# Editing an antibody against a muconolactone isomerase domain protein

The starting design was an antibody Fv set against a mostly helical, highly charged face of a muconolactone isomerase domain-containing protein from Candidatus Bathyarchaeota archaeon RBG_16_48_13. All structures and binding effects here were computed, not measured.

Target: MLFLNILKAYMPLPIPLAQFAELAVKHRDYLRRLEKEGKIKFTAAFLGKRARVIIFDVESDEELFECINADPLFNYMERETHALISNEKVYSIYEGIEKASSKKTPAKKFKRE

Starting design: VH: QVQLKQSDAELVKPGASVKISCKASGYTFTRYRTHWVKQKPEQGLDWIGYIMLNPATIKYNEKFKDKVTLTADKSSSTASMHLNSLTSEDSAVYFCKRYFLDYDYWGQGTTLTVSS VL: DILMTQSHKFMSTSVGDRVSITCKASQDIYSELAWYQQKPGRSPKVLIYSASTRSTGVPDRFTGSGSGTDFTLTISNVQSEDLTDYFCQQHYSDSFTFGVGTKLELK

In silico complex, binder last:
């Protein structure tokens, strides 16, 4: 299951910049650990603001919570979490709808030779 | 709650093989690394290796690569460590552990005694 | 292989004192160090993660410090139950390594 997380530092920072920077370095190590253990599909910082996107690849809300709860910056970043669905699953659903619709409303056939 | 329950103590003869098991509960076993650690009396801890089923990875400490085989079973949520060609140097307490970020859980340990 | 060195195998202290146990890594491990306590016949118990983060339920008298290669576990106001073994462990590498341990004894 994929979860998009968008993290934005609170502004103004609730702690001195030097303190935040120390935690940010620990946050880098945290991200590296999660990538190594197969929990992160993608992550990148926003250009021009103290913000980051993380796409988690986990199999439960409990697994996601363990990742989020251990973030060194947890108390200093506003977090949006969005569940995502794979393209394959989306289009499998639409293909099923199309097939059901074709059986209920037969397509017009024009014979041309 | 996360728990790791290890198999009972073993008394075995030199040259034999043994399997030590670690049954996990309270979490999705396949999604976390299960580590194994050896502790001899009055000696430090030696990391043996880990196994993870999803994504599938196994890693061994080079010191143990010819002694140990790690396996895991999804249906029983059990990690197993197989030790071959036992000698008195293999007598120790063996622990399994789940280590992930700030979360650290240990089995109770399995004492292996290799004796004539 | 990252070698973890605890320079003192034994340390003597008194109840109520302050003691510091040291651990040195053979290379930069940033803050990727844990401290464990182990009582006889029991599994190790984690006290400190990431060099300085106290595990849930661990008393405030346990403090971790350091980064890079030099790390310290400080126990203030030592209690009788603290007179046991302490190990450091690096978690920077996927191949964990441990210090040989420091036994804290009554002076």
């Amino acid at each position: 299951m994929l979860f998009l997380n968008i993290l934005k530092a609170y502004m103004p920072l609730p702690i001195p910049l030097a303190q935040f920077a120390e935690l940010a370095v620990k946050h880098r190590d945290y991200l590296r650990r999660l990538e190594k253990e197969g929990k992160i599909k993608f992550t990148a910082a926003f250009l021009g603001k103290r913000a980051r996107v993380i796409i988690f690849d986990v199999e439960s809300d409990e697994e996601l919570f363990e990742c989020i709860n251990a973030d060194p910056l947890f108390n200093y970043m506003e977090r949006e979490t969005h569940a995502l669905i794979s393209n394959e699953k989306v289009y499998s659903i639409y293909e099923g709808i199309e097939k059901a619709s074709s059986k209920k409303t037969p397509a017009k056939k024009f014979k041309r030779e | 709650q996360v728990q790791l329950k290890q198999s009972d103590a073993e008394l075995v003869k030199p040259g034999a093989s043994v399997k030590i098991s670690c049954k996990a509960s309270g979490y999705t076993f396949t999604r976390y690394r299960t580590h194994w650690v050896k502790q001899k009396p009055e000696q430090g801890l030696d990391w043996i290796g880990y196994i993870m089923l999803n994504p599938a990875t196994i890693k061994y400490n080079e010191k143990f690569k010819d002694k140990v085989t790690l396996t895991a079973d999804k249906s029983s949520s059990t990690a197993s460590m197989h030790l071959n060609s036992l000698t008195s140097e293999d007598s120790a307490v063996y622990f399994c552990k789940r280590y992930f970020l700030d979360y650290d859980y240990w089995g109770q340990g399995t004492t292996l005694t290799v004796s004539s | 292989d990252i070698l973890m060195t605890q320079s003192h195998k034994f340390m003597s202290t008194s109840v109520g004192d302050r003691v510091s146990i040291t651990c040195k890594a053979s290379q930069d491990i940033y803050s990727e160090l844990a401290w464990y306590q182990q009582k006889p016949g029991r599994s190790p118990k984690v006290l400190i993660y990431s060099a300085s983060t106290r595990s849930t339920g661990v008393p405030d008298r346990f403090t971790g410090s350091g980064s890079g290669t030099d790390f310290t576990l400080t126990i203030s106001n030592v209690q009788s139950e603290d007179l046991t073994d302490y190990f450091c462990q690096q978690h920077y590498s996927d191949s964990f390594t441990f210090g040989v341990g420091t036994k804290l004894e009554l002076k």

Numbering runs sequentially along each chain. Binder residues carry a VH or VL label, and unlabelled residues are the target's.

The VH loops covered the target's E37–K39 turn and the acidic E59, E63 and E66. VH F100 and L101, in CDR-H3, rested against L34 and its neighbors, while VL lay along the helix running from K26 to R33.

## VH R31Y + VL E32Q

VH R31 had a salt bridge to E63 and hydrogen bonds to G38, K39 and D57. VL E32 paired with R33. With both changes in the sequence, predicted affinity was far lower than that of the starting design, the first baseline. No reliable pose emerged, perhaps because two charge pairs went at once.

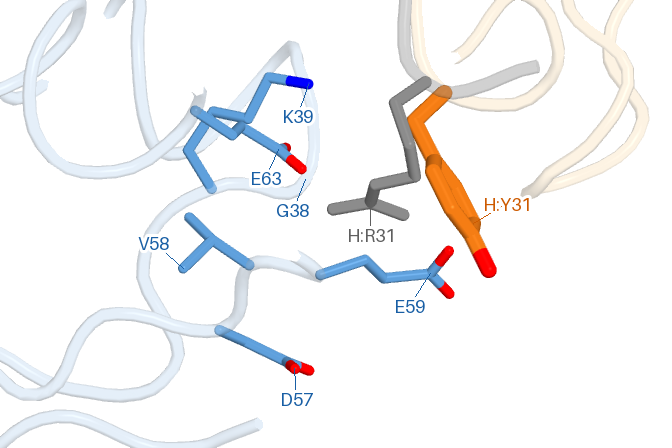
VH R31Y laid onto the earlier pose near K39, D57 and E63, with the old side chain gray, the new one orange and target residues blue. The close-ups each come from a single predicted structure, whose polar contacts are dashed; only those that persist from model to model count as bonds in the text.

## VL Y30R + S52D

VL Y30 lay against R28, and VL S52 hydrogen-bonded to K26. Once these changes were made, the modelled binder gripped more tightly, and it became the baseline. VL R30 formed a salt bridge with D29, and VL D52 formed one with K26. These pairings apparently outweighed the like charges nearby: R28 and R32 for the arginine, E22 for the aspartate.

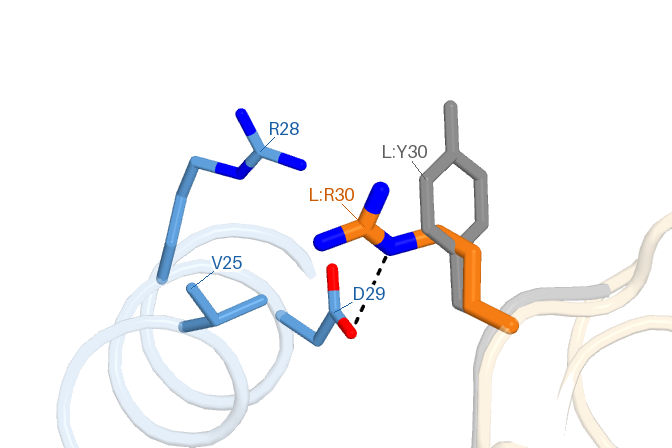
VL Y30R beside V25, R28 and D29.

## VH N54K + Y99A + L101Y + VL H91Y

VH N54 hydrogen-bonded to E59, VH Y99 grazed E37, and VH L101 packed against Y30, R33, L34 and A70. VL H91 hydrogen-bonded to R33. This candidate, the prediction suggested, might well bind more tightly than the baseline, and all four changes were kept.

VH K54 made a salt bridge with E59, and VH Y101 retained the leucine's partners except L34. VH A99 and VL Y91 only brushed R33, and VH Y103 lost its hydrogen bonds. The new charge pair may have helped, but no change was tested alone.

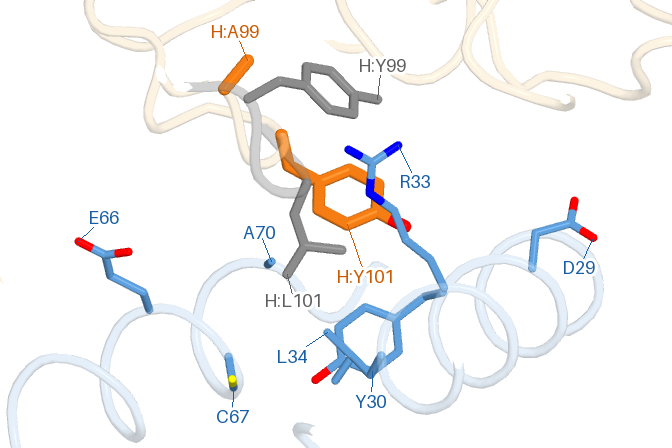
VH L101Y and Y99A near Y30, R33, L34 and A70.

## VH R31G + M52Q + VL T53S

VH R31 still held its network around K39 and E63, VH M52 packed against E37, and VL T53 skimmed K26. The candidate tied on predicted affinity, so the baseline stayed.

VH G31 kept just the backbone bond to K39, and VH Q52 bonded to the backbone of E37. VH T28 and T30 now reached E59, and VH Y32 met E63, possibly making up for the arginine.

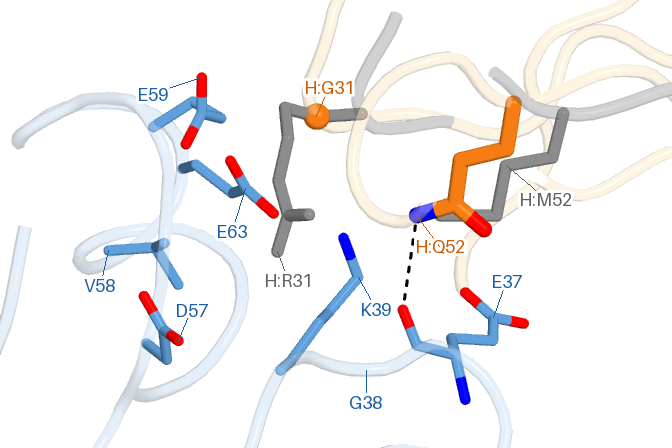
VH R31G and M52Q near E37, K39, E59 and E63.

## VH R31K + Y101M + VL R30E + D52S

VH R31, VL R30 and VL D52 bridged to E63, D29 and K26 respectively, while VH Y101 leaned on Y30, R33 and A70. Together, these changes were a major setback for predicted binding. The pose was uncertain, though giving up both VL salt bridges is a plausible cause.

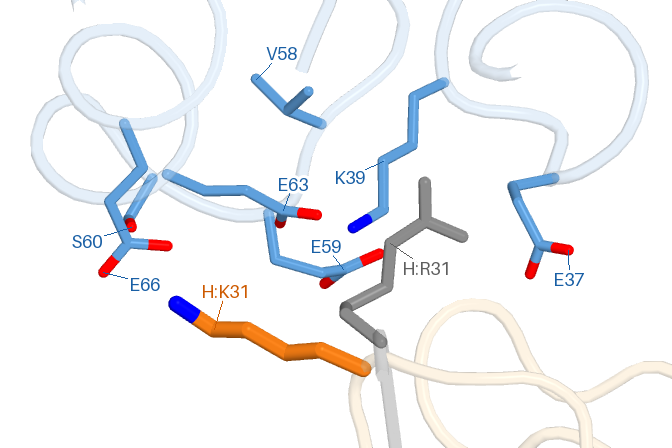
VH R31K near K39, E59 and E63.

## VH F100N + Y103V + VL R30M + T53D

VH F100 sat among L34, E37, E66 and C67, and VH Y103 rested on E66. VL R30 paired with D29, and VL T53 lightly touched K26. With these four replaced, computed affinity fell sharply. No dependable pose remained, but trading two rings for smaller side chains probably cost packing.

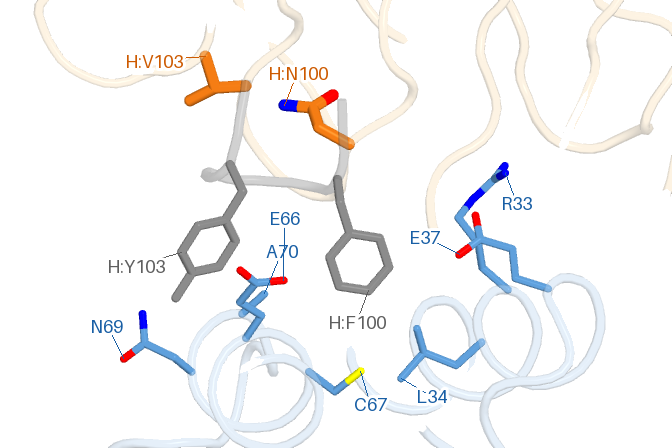
VH F100N and Y103V near L34, E66 and A70.

## VH Y32H + R33N + VL E32A + S50V

VH Y32 hydrogen-bonded to E66, and VH R33 had a salt bridge to E37. VL E32 lay against D29, and the VL S50 backbone bonded to K26. After these changes, the predicted grip was much looser. The complex could not be placed with confidence, so lost polar contacts are only a likely explanation.

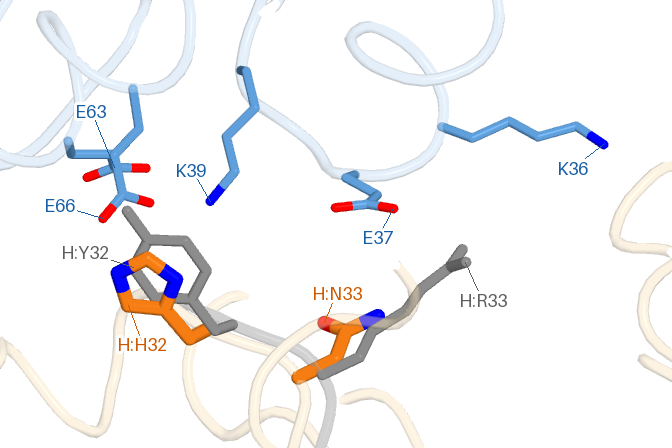
VH R33N and Y32H laid onto the earlier pose near E37 and E66.

## VH T30S + Y103D + VL R30K + D52R

VH T30 grazed E59, VH Y103 packed against E66, and VL R30 and D52 held their salt bridges. By prediction, this candidate might well bind far less tightly than the baseline. Its pose was unresolved, but repulsion seems plausible: the old arrangement would put VH D103 beside E66 and VL R52 beside K26.

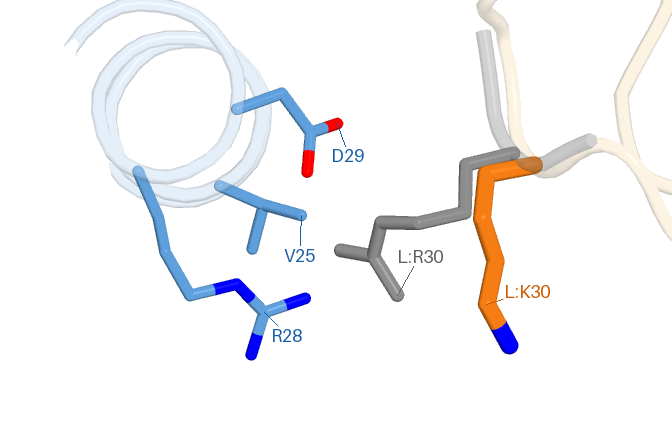
VL R30K laid onto the earlier pose near R28 and D29.

## VH R31Y + F100L + Y103I

VH R31 paired with E63, while VH F100 and Y103 covered the patch from L34 to E66. Against the baseline, the candidate lost heavily on predicted affinity and had no trustworthy pose. Aliphatic side chains may be poor substitutes for those rings, although VH R31Y, also in the first candidate, could be responsible.

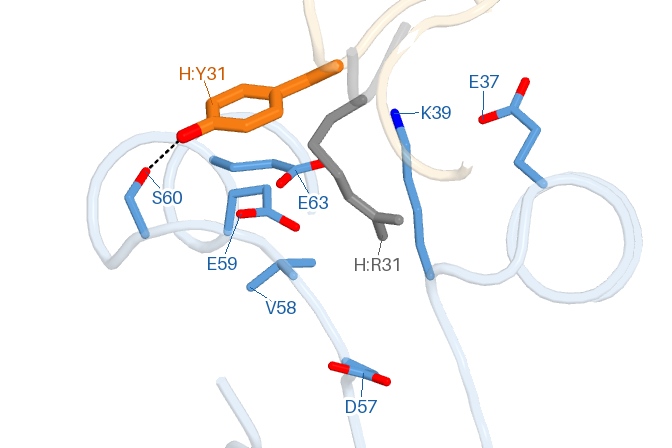
VH R31Y near K39, E59 and E63.

## VH R31G + VL T53S

VH R31 reached G38, K39, D57, E59 and E63, whereas VL T53 hardly met K26. This pair was neutral for predicted binding and was not kept. VH T28, T30 and Y32 again picked up E59 and E63, this time without VH M52Q. Despite its many contacts, the arginine looked dispensable when glycine replaced it.

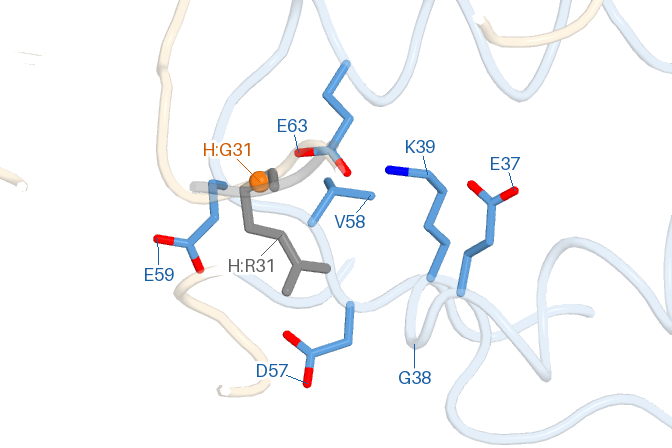
VH R31G near G38, K39, E59 and E63.

## VH A99L + F100Y + VL T53Q

VH A99 and VL T53 made glancing contact with R33 and K26, and VH F100 packed against L34, E37, E66 and C67. With these changes in place, predicted affinity was much lower.

VH Y100 kept only L34 and E66, VH L99 found no steady partner, and VL Q53 brushed L23 and K26. The VH R33–E37 salt bridge also went. The added hydroxyl or the bulkier leucine may have unsettled CDR-H3.

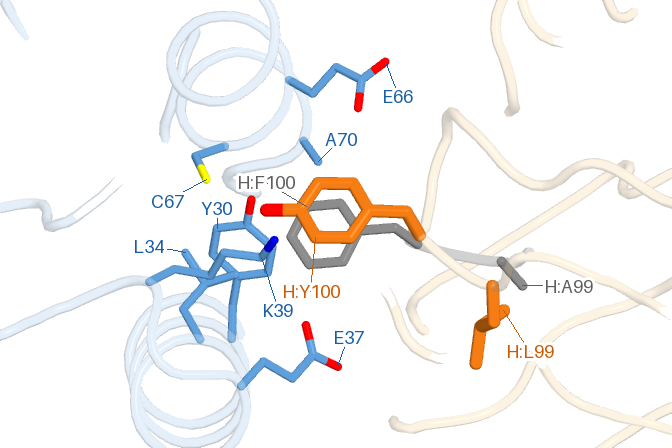
VH F100Y and A99L near L34, E37, E66 and C67.

## VH R31G + M52Q + VL S55H

VH R31 had its network around K39 and E63, VH M52 lay on E37, and VL S55 had no steady target contact. Once all three were changed, the modelled grip tightened, giving a new baseline.

VH Q52 bonded to the E37 backbone, and VH T28, T30 and Y32 made their extra contacts, though VH K54 lost its salt bridge. The same VH pair had only tied alongside VL T53S, which points to the VL difference. Yet VL H55 made no steady contact either, so any effect was presumably indirect.

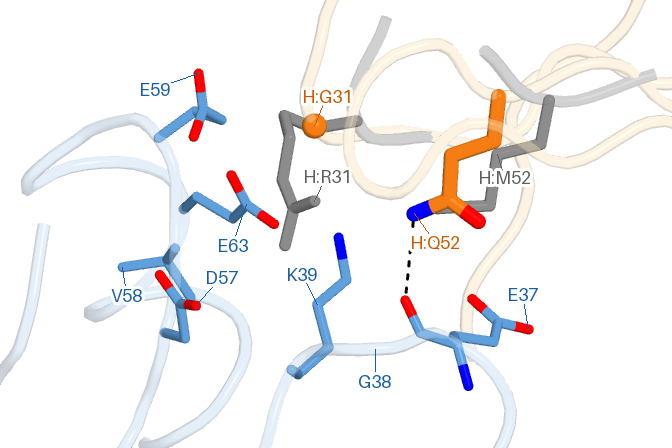
VH R31G and M52Q near E37, G38, K39 and E59.

## VH Y32R + VL R30P + S93Y

VH Y32 packed against E63 and E66 and hydrogen-bonded to the latter. VL R30 paired with D29, and VL S93 skimmed R33. The prediction was that this candidate might well bind far more weakly than the baseline.

All three new residues made only faint contact, and the VH R33–E37 and VH R98–E66 salt bridges disappeared. VH R32 found no salt bridge among the nearby acids, suggesting that fit mattered as well as charge.

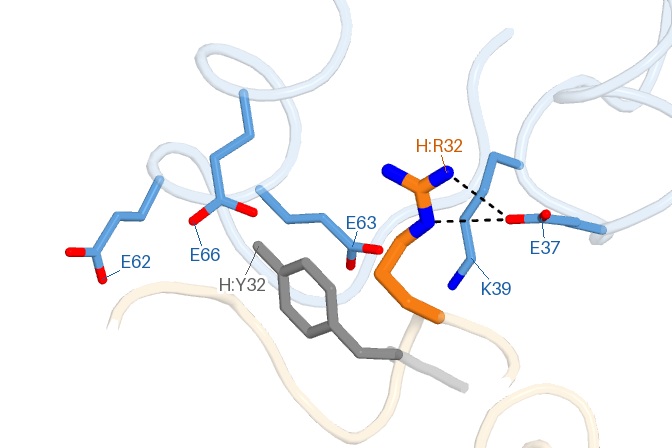
VH Y32R near E37, E63 and E66.

## VL R30Y + T53S + D94N

VL R30 and D94 formed salt bridges with D29 and R33, and VL T53 grazed K26. The candidate lost to the baseline on predicted affinity. VL Y30 returned to R28, VL N94 merely brushed R33 and K36, and VL S53 changed little. Losing both charge pairs probably explains the decline.

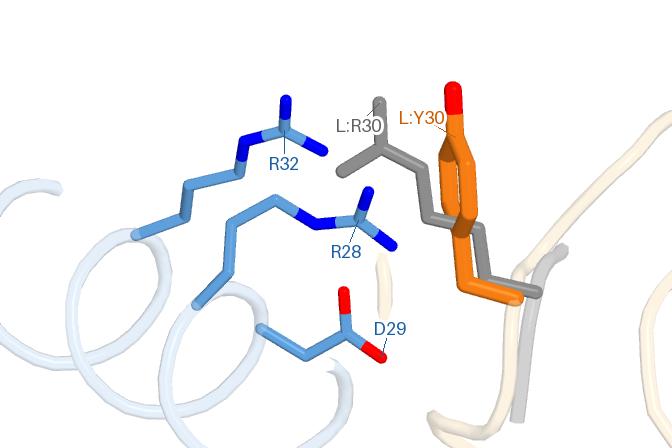
VL R30Y beside R28, D29 and R32.

## VL R30E + E32V

Both residues lay against D29, with VL R30 bridging to it and VL E32 bridging to R32. The two changes were a large setback for predicted binding.

VL E30 gained salt bridges to R28 and R32 but faced the like charge of D29, and VL V32 kept only its packing. VL Y92 lost hold of R32, and the VH R33–E37 bridge broke. The new pairs apparently could not offset these losses.

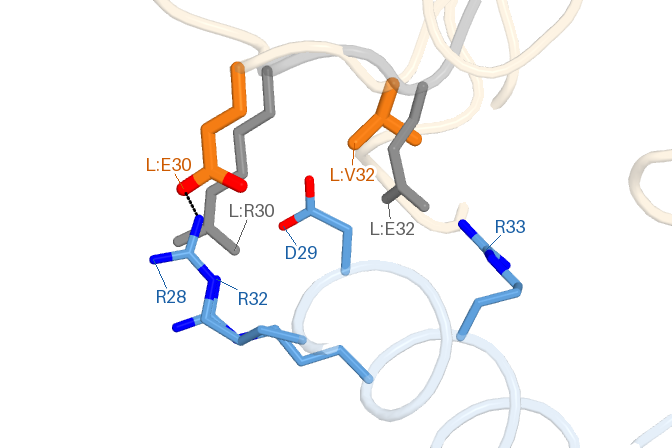
VL R30E and E32V beside R28, D29, R32 and R33.

## VH T28A + G31R + VL D52S

VH T28 rested on E59, the VH G31 backbone bonded to K39, and VL D52 paired with K26. With these changes in the sequence, predicted affinity was lower.

VH R31 recovered its old network, but VH A28 and T30 no longer held E59, and VL S52 offered K26 only a hydrogen bond. Since arginine and glycine had tied earlier, the other two changes are likelier causes.

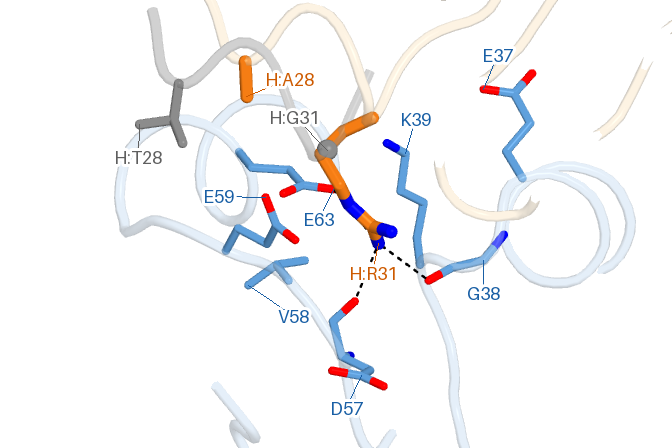
VH G31R and T28A near K39, E59 and E63.

## The final design and what the target wants

The best design carried VH R31G + M52Q + N54K + Y99A + L101Y and VL Y30R + S52D + S55H + H91Y. It was predicted to bind far better than the start, with a confidently modelled interface.

Final design: VH: QVQLKQSDAELVKPGASVKISCKASGYTFTGYRTHWVKQKPEQGLDWIGYIQLKPATIKYNEKFKDKVTLTADKSSSTASMHLNSLTSEDSAVYFCKRAFYDYDYWGQGTTLTVSS VL: DILMTQSHKFMSTSVGDRVSITCKASQDIRSELAWYQQKPGRSPKVLIYSADTRHTGVPDRFTGSGSGTDFTLTISNVQSEDLTDYFCQQYYSDSFTFGVGTKLELK

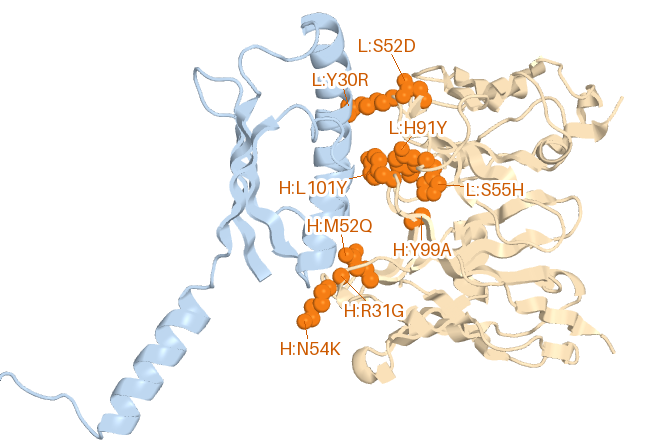
The final complex, with the target pale blue, the binder pale orange and side chains that differ from the start as orange spheres.

The predictions favor an aromatic center: VH F100 and Y101 against Y30 and R33, with the phenylalanine reaching L34, and VH Y32 and Y103 at E66. Around it they favor matched charges: VL R30 for D29, VL D52 for K26, VL E32 for R32, VL D94 for R33, and VH R33 and R98 for E37 and E66. Glycine suits VH 31, where it seems to let the neighboring threonines reach E59.

They argue against replacing the rings at VH 32, 100 and 103, putting tyrosine at VH 31, or removing or reversing the VL charges. Because changes always came in groups, these preferences are inferences, and a longer list of contacts did not by itself mean better predicted binding.